The target is a putative TetR family transcriptional regulator from Rhodospirillales.

Target sequence: MPDRVSRSEPEAPPRWRRRKDARPQEIVAAAMDVFAERGFAAARLEEVAARAGVSKGTLYLYFPSKDELFKAVIRAAILPNLEQAEALAAAAAGPSFPVLERLLRMVAHLVATTRAATIPRLVIAEAGNFPDLAAFYHREVIRRGFGVLASLLQRGIASGEFRPVAVDSTVRLIVAPLLMSAVWRTSFDGLDGEAPLDVPALVETHICNLRWVLLRDAGETTP

Starting minibinder sequence: SEEEEEAEEALDKLLDKLMDELEELVEEIMDKLLAKPKVSDEEAEEMRKEIEKFEKETIEMVDKMGGDSEDGKEFKEYLRKAAKNMMKYVKEKQ

Computed backbone of the complex, before any changes:
Amino acid sequence: MPDRVSRSEPEAPPRWRRRKDARPQEIVAAAMDVFAERGFAAARLEEVAARAGVSKGTLYLYFPSKDELFKAVIRAAILPNLEQAEALAAAAAGPSFPVLERLLRMVAHLVATTRAATIPRLVIAEAGNFPDLAAFYHREVIRRGFGVLASLLQRGIASGEFRPVAVDSTVRLIVAPLLMSAVWRTSFDGLDGEAPLDVPALVETHICNLRWVLLRDAGETTP
Amino acid sequence: SEEEEEAEEALDKLLDKLMDELEELVEEIMDKLLAKPKVSDEEAEEMRKEIEKFEKETIEMVDKMGGDSEDGKEFKEYLRKAAKNMMKYVKEKQ
């Protein structure tokens, strides 16, 4: 029986490389929890490090400040879904309203089921004191999200599917119930016997209202 | 060869130890920077010199043990990025 040469055995990555590669994701997950529980201003990096199972020194190797850590949380929790929304709107052919429905239901699911629903409340609360964070959120989340909705509205108006609504105002009105749902769920759910907000049901009502507002009756003509 | 395997294992142990020392330095610097709203020009210069000394000495240690290896090169790049970040933190608090 020929002897086996063990030199080609698979080796675990060195501990230093495992530490380097895995830590940012662990730190970001812990940070989301701490920010949701404490708010941005009161959150302490010591607590984030402890929950992530890393030293404070290790945390600073990856994230130079609380601001940069919170931006990383936003990137991890929000941007993938926003990119999916952008792709869905860009690839869509045909009517815009079914795409809008799908996007609103996607957001409703995220608001109902994830701690990421806390992020809009946190940014709003801290925008005045942390202008770089506010500018980041506005550029990377707000402008892009409004852009998706604006493109769907503009396409629907151009095709005659939608009434010629004021696009900028209508985008804001579309977003407002979702934003309020996120704030409500993360602030007021369950207080003094208050039933948790049924975000999916609220969004279905919102979709129904949007159908009345946006879609033309049979026989209506474009102005 | 057995010599190559022993050298790789020795480098792995060194790099893991140097990770611990880097984390300790970062914690020390950040504790000083967070102790007050800003640091004096003298304090900032002392911190920069400490960071530079650590980086230089650490690169020398890695070079002696296997600086041309892929692991050695990757660790030195990581160390240089970490030092640059620490310098940025010092500047922001000055």

Nothing here was measured: every structure and outcome is a computed prediction.

## Mutant 1: K13D and V26A

Problem: In the binder's first helix, K13 has no steady partner, while V26 rests against target G57, Y60 and L61. What happens to affinity when K13D and V26A are introduced?

Solution: Predicted affinity rises, and this mutant becomes the current lead. D13 forms a salt bridge with target R15, and A26 keeps G57 and L61 while releasing Y60. Binder E23 trades its hydrogen bond to target T58 for a salt bridge with R23. Better charge matching or a closer fit against the glycine could be responsible.

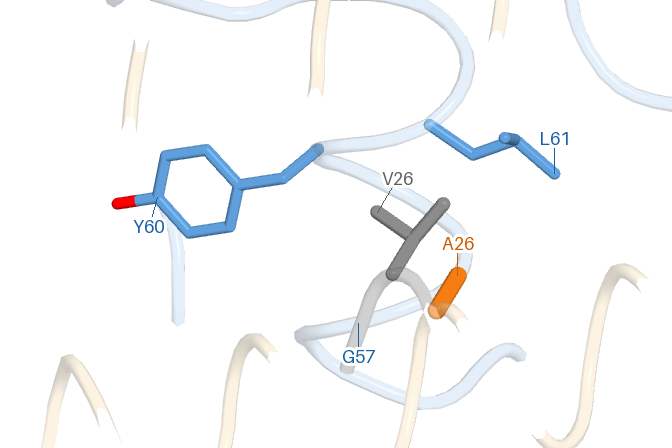
V26A beside target G57, Y60 and L61, with the old side chain gray, the new one orange and target residues blue. Here and below, any dashes link polar atoms that lie close in one sampled model; the discussion ignores those that don't recur across predictions.

## Mutant 2: D16L

Problem: Binder D16, in the first helix, lies against target R15 and makes salt bridges with R15 and R19. Would D16L hurt binding?

Solution: No, it is predicted to help, and it joins the current lead. L16 gives up the salt bridges and packs against target R15 and W16, while binder D12 gains a hydrogen bond to the W16 backbone. An uncharged side chain may sit more comfortably beside the tryptophan, since aspartate is costly to pull out of water.

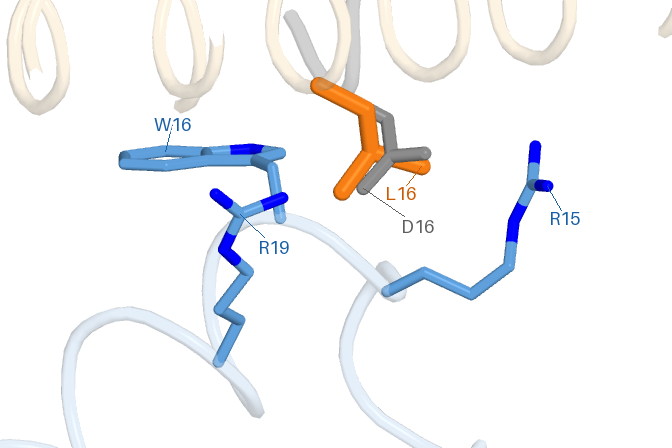
D16L with target R15, W16 and R19.

## Mutant 3: E9I

Problem: Binder E9, early in the first helix, only grazes target R15. What is the binding consequence of E9I?

Solution: Predicted binding is essentially unaltered, so the lead keeps E9. The isoleucine finds no lasting partner, suggesting that this position lies too far out to matter much.

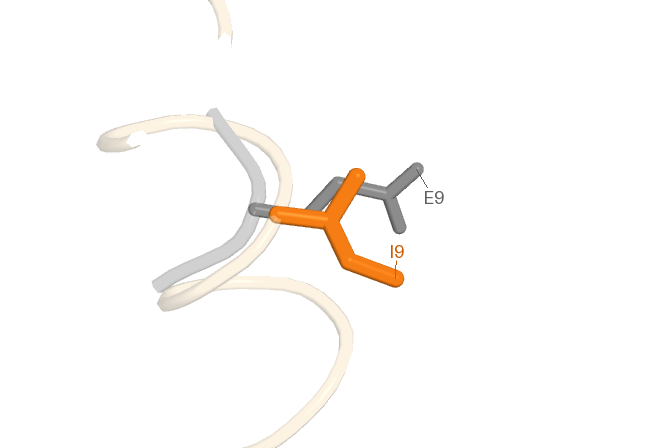
E9I, with no target residue near enough to draw.

## Mutant 4: E70D

Problem: Binder E70, in the third helix, brushes target R17. How is binding affected by E70D?

Solution: In the model, it isn't, really, and E70 stays. Aspartate keeps the charge on a shorter side chain and makes the same faint contact.

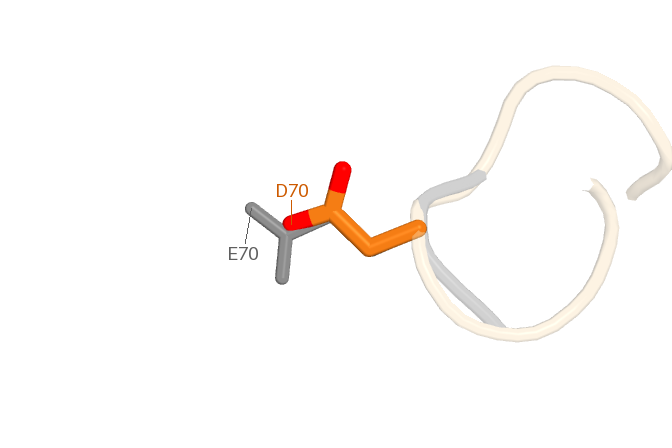
E70D, with no target residue within drawing range.

## Mutant 5: L16T

Problem: Binder L16 sits against target R15 and W16. Is L16T an improvement over the current lead?

Solution: No, it is predicted to be on par, and L16 is retained. The smaller threonine only skims target R15, W16 and R19. Since it does about as well anyway, the earlier gain may owe more to removing aspartate than to leucine's packing.

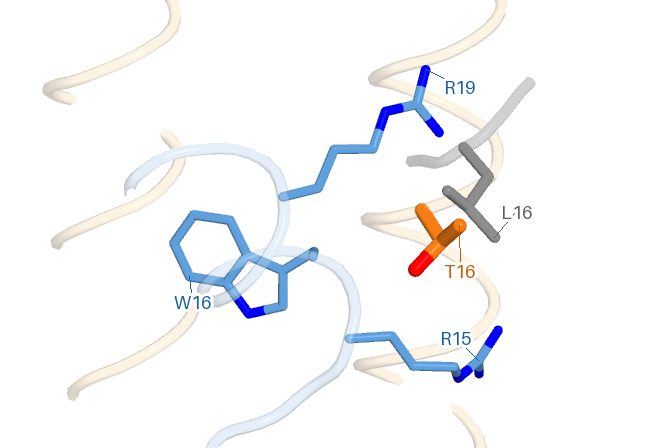
L16T with target R15, W16 and R19.

## Mutant 6: D12R and L34P

Problem: Binder D12 touches target P14 and R15, forms a salt bridge with R15, and hydrogen bonds to the R15 and W16 backbone. Farther along the first helix, L34 meets target K56. Would you expect D12R with L34P to destabilise the complex?

Solution: Yes, the complex is predicted to be severely destabilised, and neither replacement is kept. The model cannot place this binder reliably, so its contacts are unknown. Arginine would bring positive charge toward target R15, and proline tends to disrupt helices. Either could be enough.

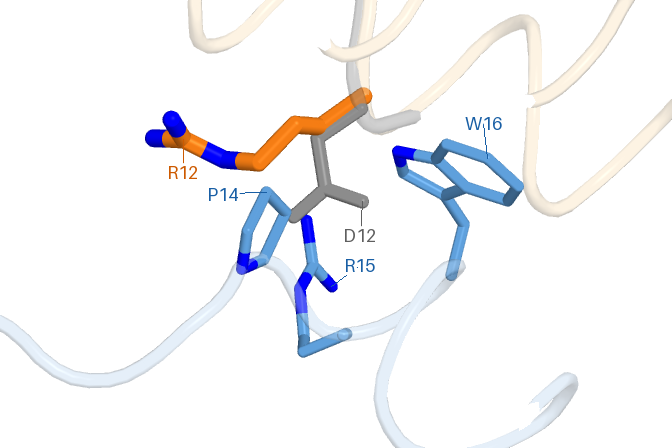
D12R, overlaid on the earlier design's pose, with target P14, R15 and W16.

## Mutant 7: L15F and E70Y

Problem: Binder L15, in the first helix, leans on target W16, while E70 hardly reaches target R17. What happens to affinity with L15F and E70Y?

Solution: Predicted affinity holds steady, and the lead is unchanged. F15 still contacts W16, and Y70 remains at the fringe of R17. Both rings are accommodated, but neither finds a new partner.

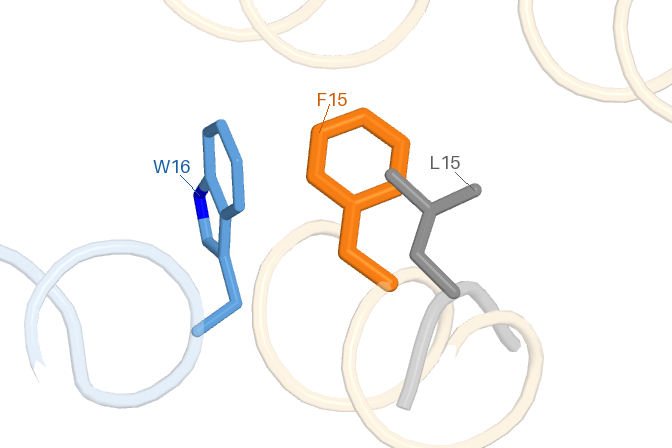
L15F beside target W16.

## Mutant 8: N85R and M86L

Problem: In the binder's third helix, N85 hydrogen bonds to the backbone of target L61 and touches P64, while M86 packs against L61. Would N85R with M86L hurt binding?

Solution: No, the pair should help, according to the prediction, and both enter the current lead. R85 lies against target L61 and hydrogen bonds to the backbone of L61 and Y62, while L86 preserves the L61 contact. Binder Y89 adds a hydrogen bond to the target's Y60 backbone and packs on P64. Arginine's reach may suit the backbone carbonyls at the end of this target helix, though leucine's share cannot be separated.

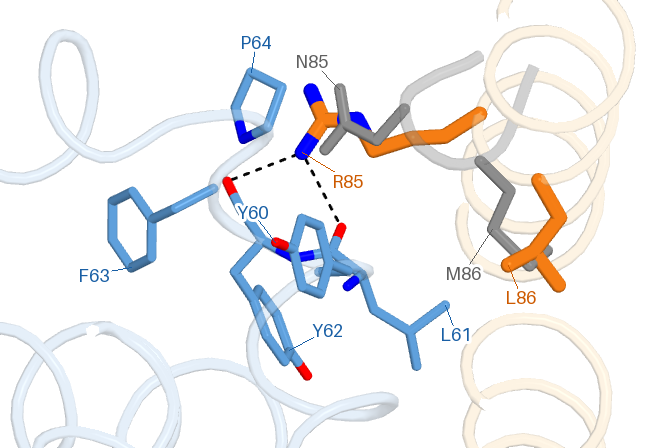
N85R and M86L with target Y60, L61, Y62, F63 and P64.

## Mutant 9: M19W and E74W

Problem: Binder M19, in the first helix, nestles against target W16, R19 and K20. In the third, E74 touches target W16 and R17 and forms a salt bridge with R17. What is the binding consequence of M19W with E74W?

Solution: Predicted binding is greatly reduced, so both are dropped. W19 leaves target W16, reaches R23 and hydrogen bonds to Y62. W74 keeps its neighbours but cannot make the salt bridge. Binder E23 also loses its bridge to target R19, and binder L22 comes away from target L61. The bulky rings probably disturb the fit, despite the new contacts.

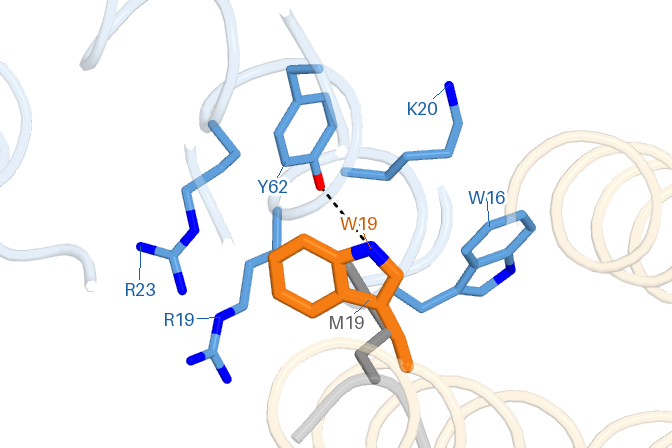
M19W with target W16, R19, K20, R23 and Y62.

## Mutant 10: A26M

Problem: Binder A26 fits against target G57 and L61. How is binding affected by A26M?

Solution: Negatively, the model predicts, so alanine stays. M26 touches the same residues, but binder L86 loses its contact with target L61. Glycine lets a partner helix come close, and a long side chain opposite it may act as a wedge.

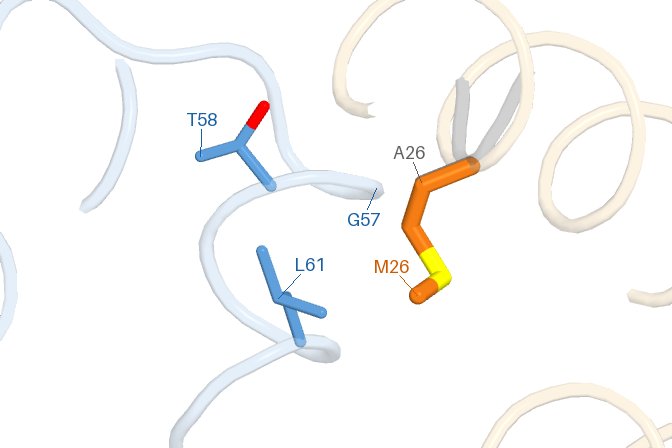
A26M with target G57, T58 and L61.

## Mutant 11: D68E

Problem: Binder D68 sits in a loop and has no regular contact with the target. Is D68E an improvement over the current lead?

Solution: No, the prediction puts it level, and D68 remains. Glutamate carries the same charge, and its extra length brings no steady contact.

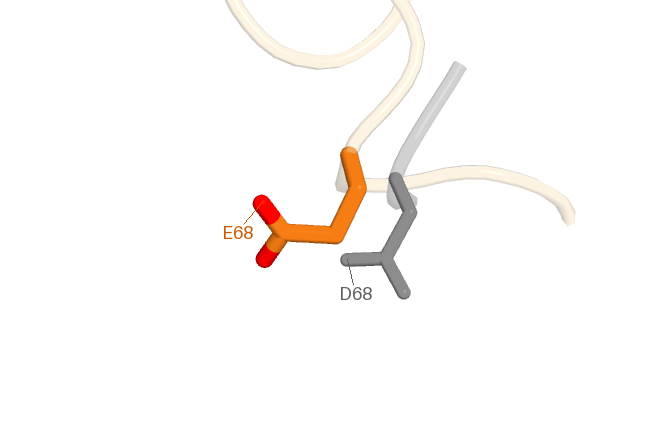
D68E, with no target residue close enough to show.

## Mutant 12: D13A and M19A

Problem: Binder D13 forms a salt bridge with target R15, and M19 contacts target W16, R19 and K20. Would you expect D13A with M19A to destabilise the complex?

Solution: Yes, the modelled complex is much less stable, and the lead stands. A13 only brushes R15, and A19 scarcely reaches R19. Binder Y78 picks up contact with target W16, evidently without compensating. Shrinking the methionine probably leaves a gap, although the salt bridge disappears in the same step.

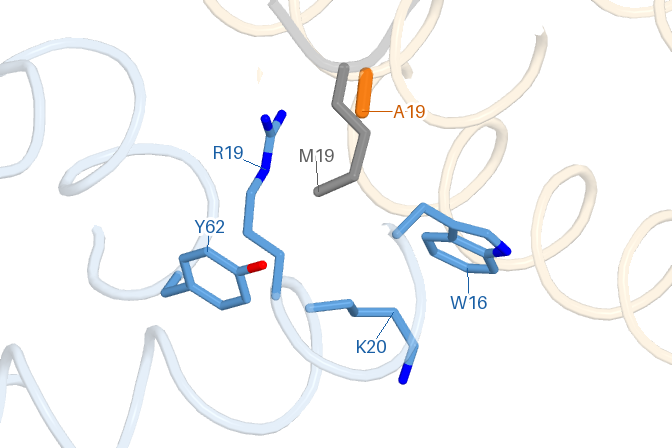
M19A with target W16, R19, K20 and Y62.

## Mutant 13: D12N and D13L

Problem: Binder D12 and D13 both form salt bridges with target R15, and D12 also touches P14 and hydrogen bonds to the R15 and W16 backbone. What happens to affinity with D12N and D13L?

Solution: Predicted affinity barely moves, and the lead keeps its aspartates. Both salt bridges vanish and L13 merely grazes R15, but N12 retains the backbone hydrogen bonds. Those bonds may matter more than the charges. This also points to M19A as the likelier source of the previous mutant's loss.

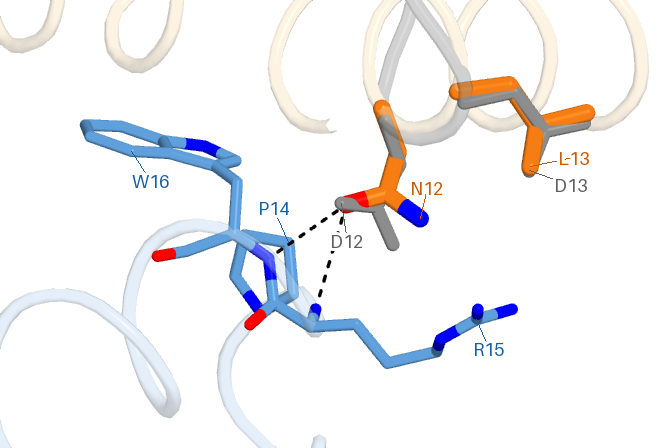
D12N and D13L with target P14, R15 and W16.

## Mutant 14: F75T

Problem: Binder F75, in the third helix, packs against target W16. Would F75T hurt binding?

Solution: Yes, it is predicted to hurt badly, so F75 stays. Threonine hardly reaches W16, and binder E74 stops packing against target R17. A new hydrogen bond from binder D71 to W16 does not make up the difference. The tryptophan seems to need a broad nonpolar partner here, and the phenylalanine may also support the binder's own core.

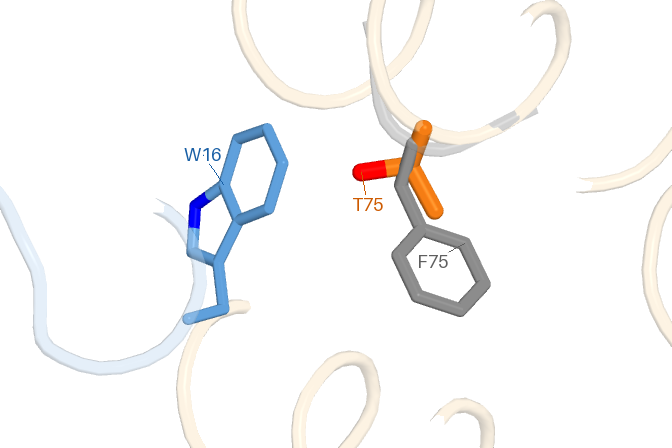
F75T beside target W16.

## Mutant 15: E23K and A26G

Problem: Binder E23, in the first helix, makes salt bridges with target R19 and R23 and touches T58. A26 sits against target G57 and L61. What is the binding consequence of E23K with A26G?

Solution: Predicted binding is sharply reduced, and neither is carried forward. No trustworthy docked arrangement emerges. Lysine would face the arginines with a like charge, while glycine removes a packing methyl group and tends to loosen helices. Both are plausible causes.

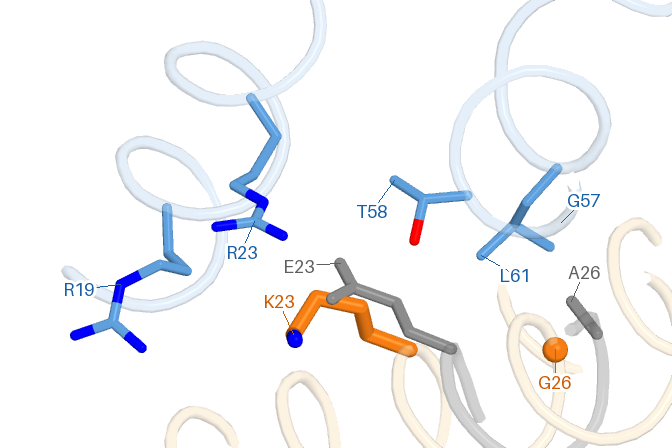
E23K and A26G with target R19, R23, G57, T58 and L61.

## Mutant 16: D12M and M19F

Problem: Binder D12 holds the backbone of target R15 and W16 and pairs with R15's charge, while M19 lies against target W16, R19 and K20. How is binding affected by D12M with M19F?

Solution: Very negatively, in the prediction, and the lead is kept. M12 touches R15 and W16 but loses the polar bonds. F19 keeps W16 and K20 and exchanges R19 for target R17 and L61. Binder E23 loses its salt bridge to target R19, and binder R85 its hydrogen bond to the target's Y62 backbone. As with tryptophan, a rigid ring at position 19 may shift the interface, though D12M could share the blame.

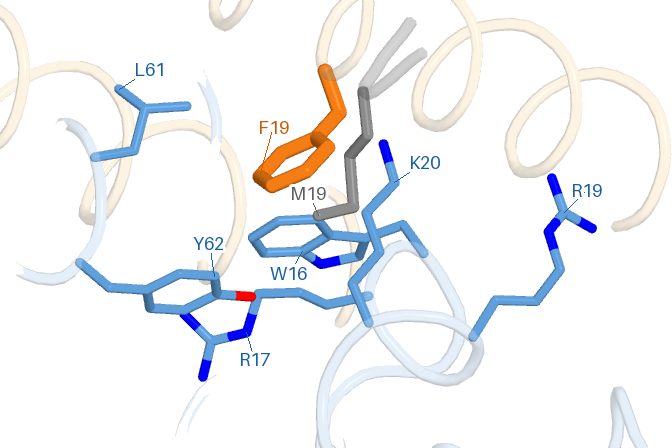
M19F with target W16, R17, R19, K20, L61 and Y62.

## What this target wants

The best design overall is mutant 8, carrying K13D, D16L, V26A, N85R and M86L. It is predicted to bind far better than the start, with a confidently modelled interface.

Final sequence: SEEEEEAEEALDDLLLKLMDELEELAEEIMDKLLAKPKVSDEEAEEMRKEIEKFEKETIEMVDKMGGDSEDGKEFKEYLRKAAKRLMKYVKEKQ

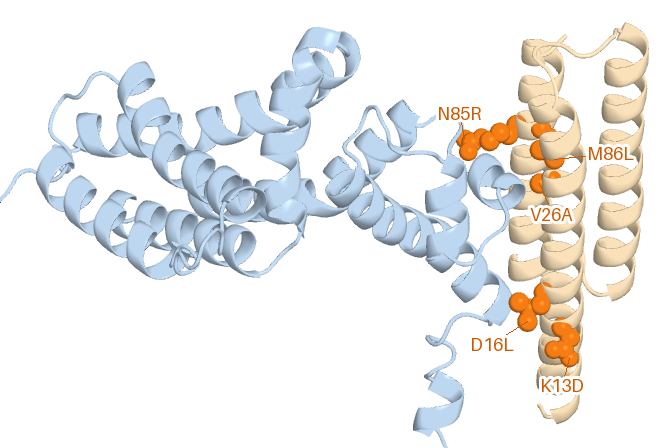
The final complex, with the target pale blue, the binder pale orange and side chains that differ from the start as orange spheres.

The predictions favor surrounding target W16 with nonpolar side chains from both contacting helices. Binder F75 has the clearest support, since replacing it alone is very costly. Flexible M19 also looks important: alanine, phenylalanine and tryptophan all fare poorly there, though always alongside another replacement. Position 15 accepts leucine or phenylalanine, and position 16 prefers an uncharged residue to aspartate.

Around the target's arginines, the predictions favor keeping binder E23 near R19 and R23, and E74 near R17, although neither is tested alone. Position 12 appears to need a short hydrogen-bond acceptor, aspartate or asparagine, for the target backbone. The salt bridges to target R15 look dispensable.

Opposite target G57, the favored residue is a small alanine at binder position 26. Binder R85 and L86 together suit target L61 and the neighbouring backbone, with Y89 alongside. The replacements tried at binder positions 9, 68 and 70 make little difference. The predictions argue against bulk at position 26 and a small side chain at 75, and more tentatively against positive charge at 12 or 23 and proline or glycine within the first helix.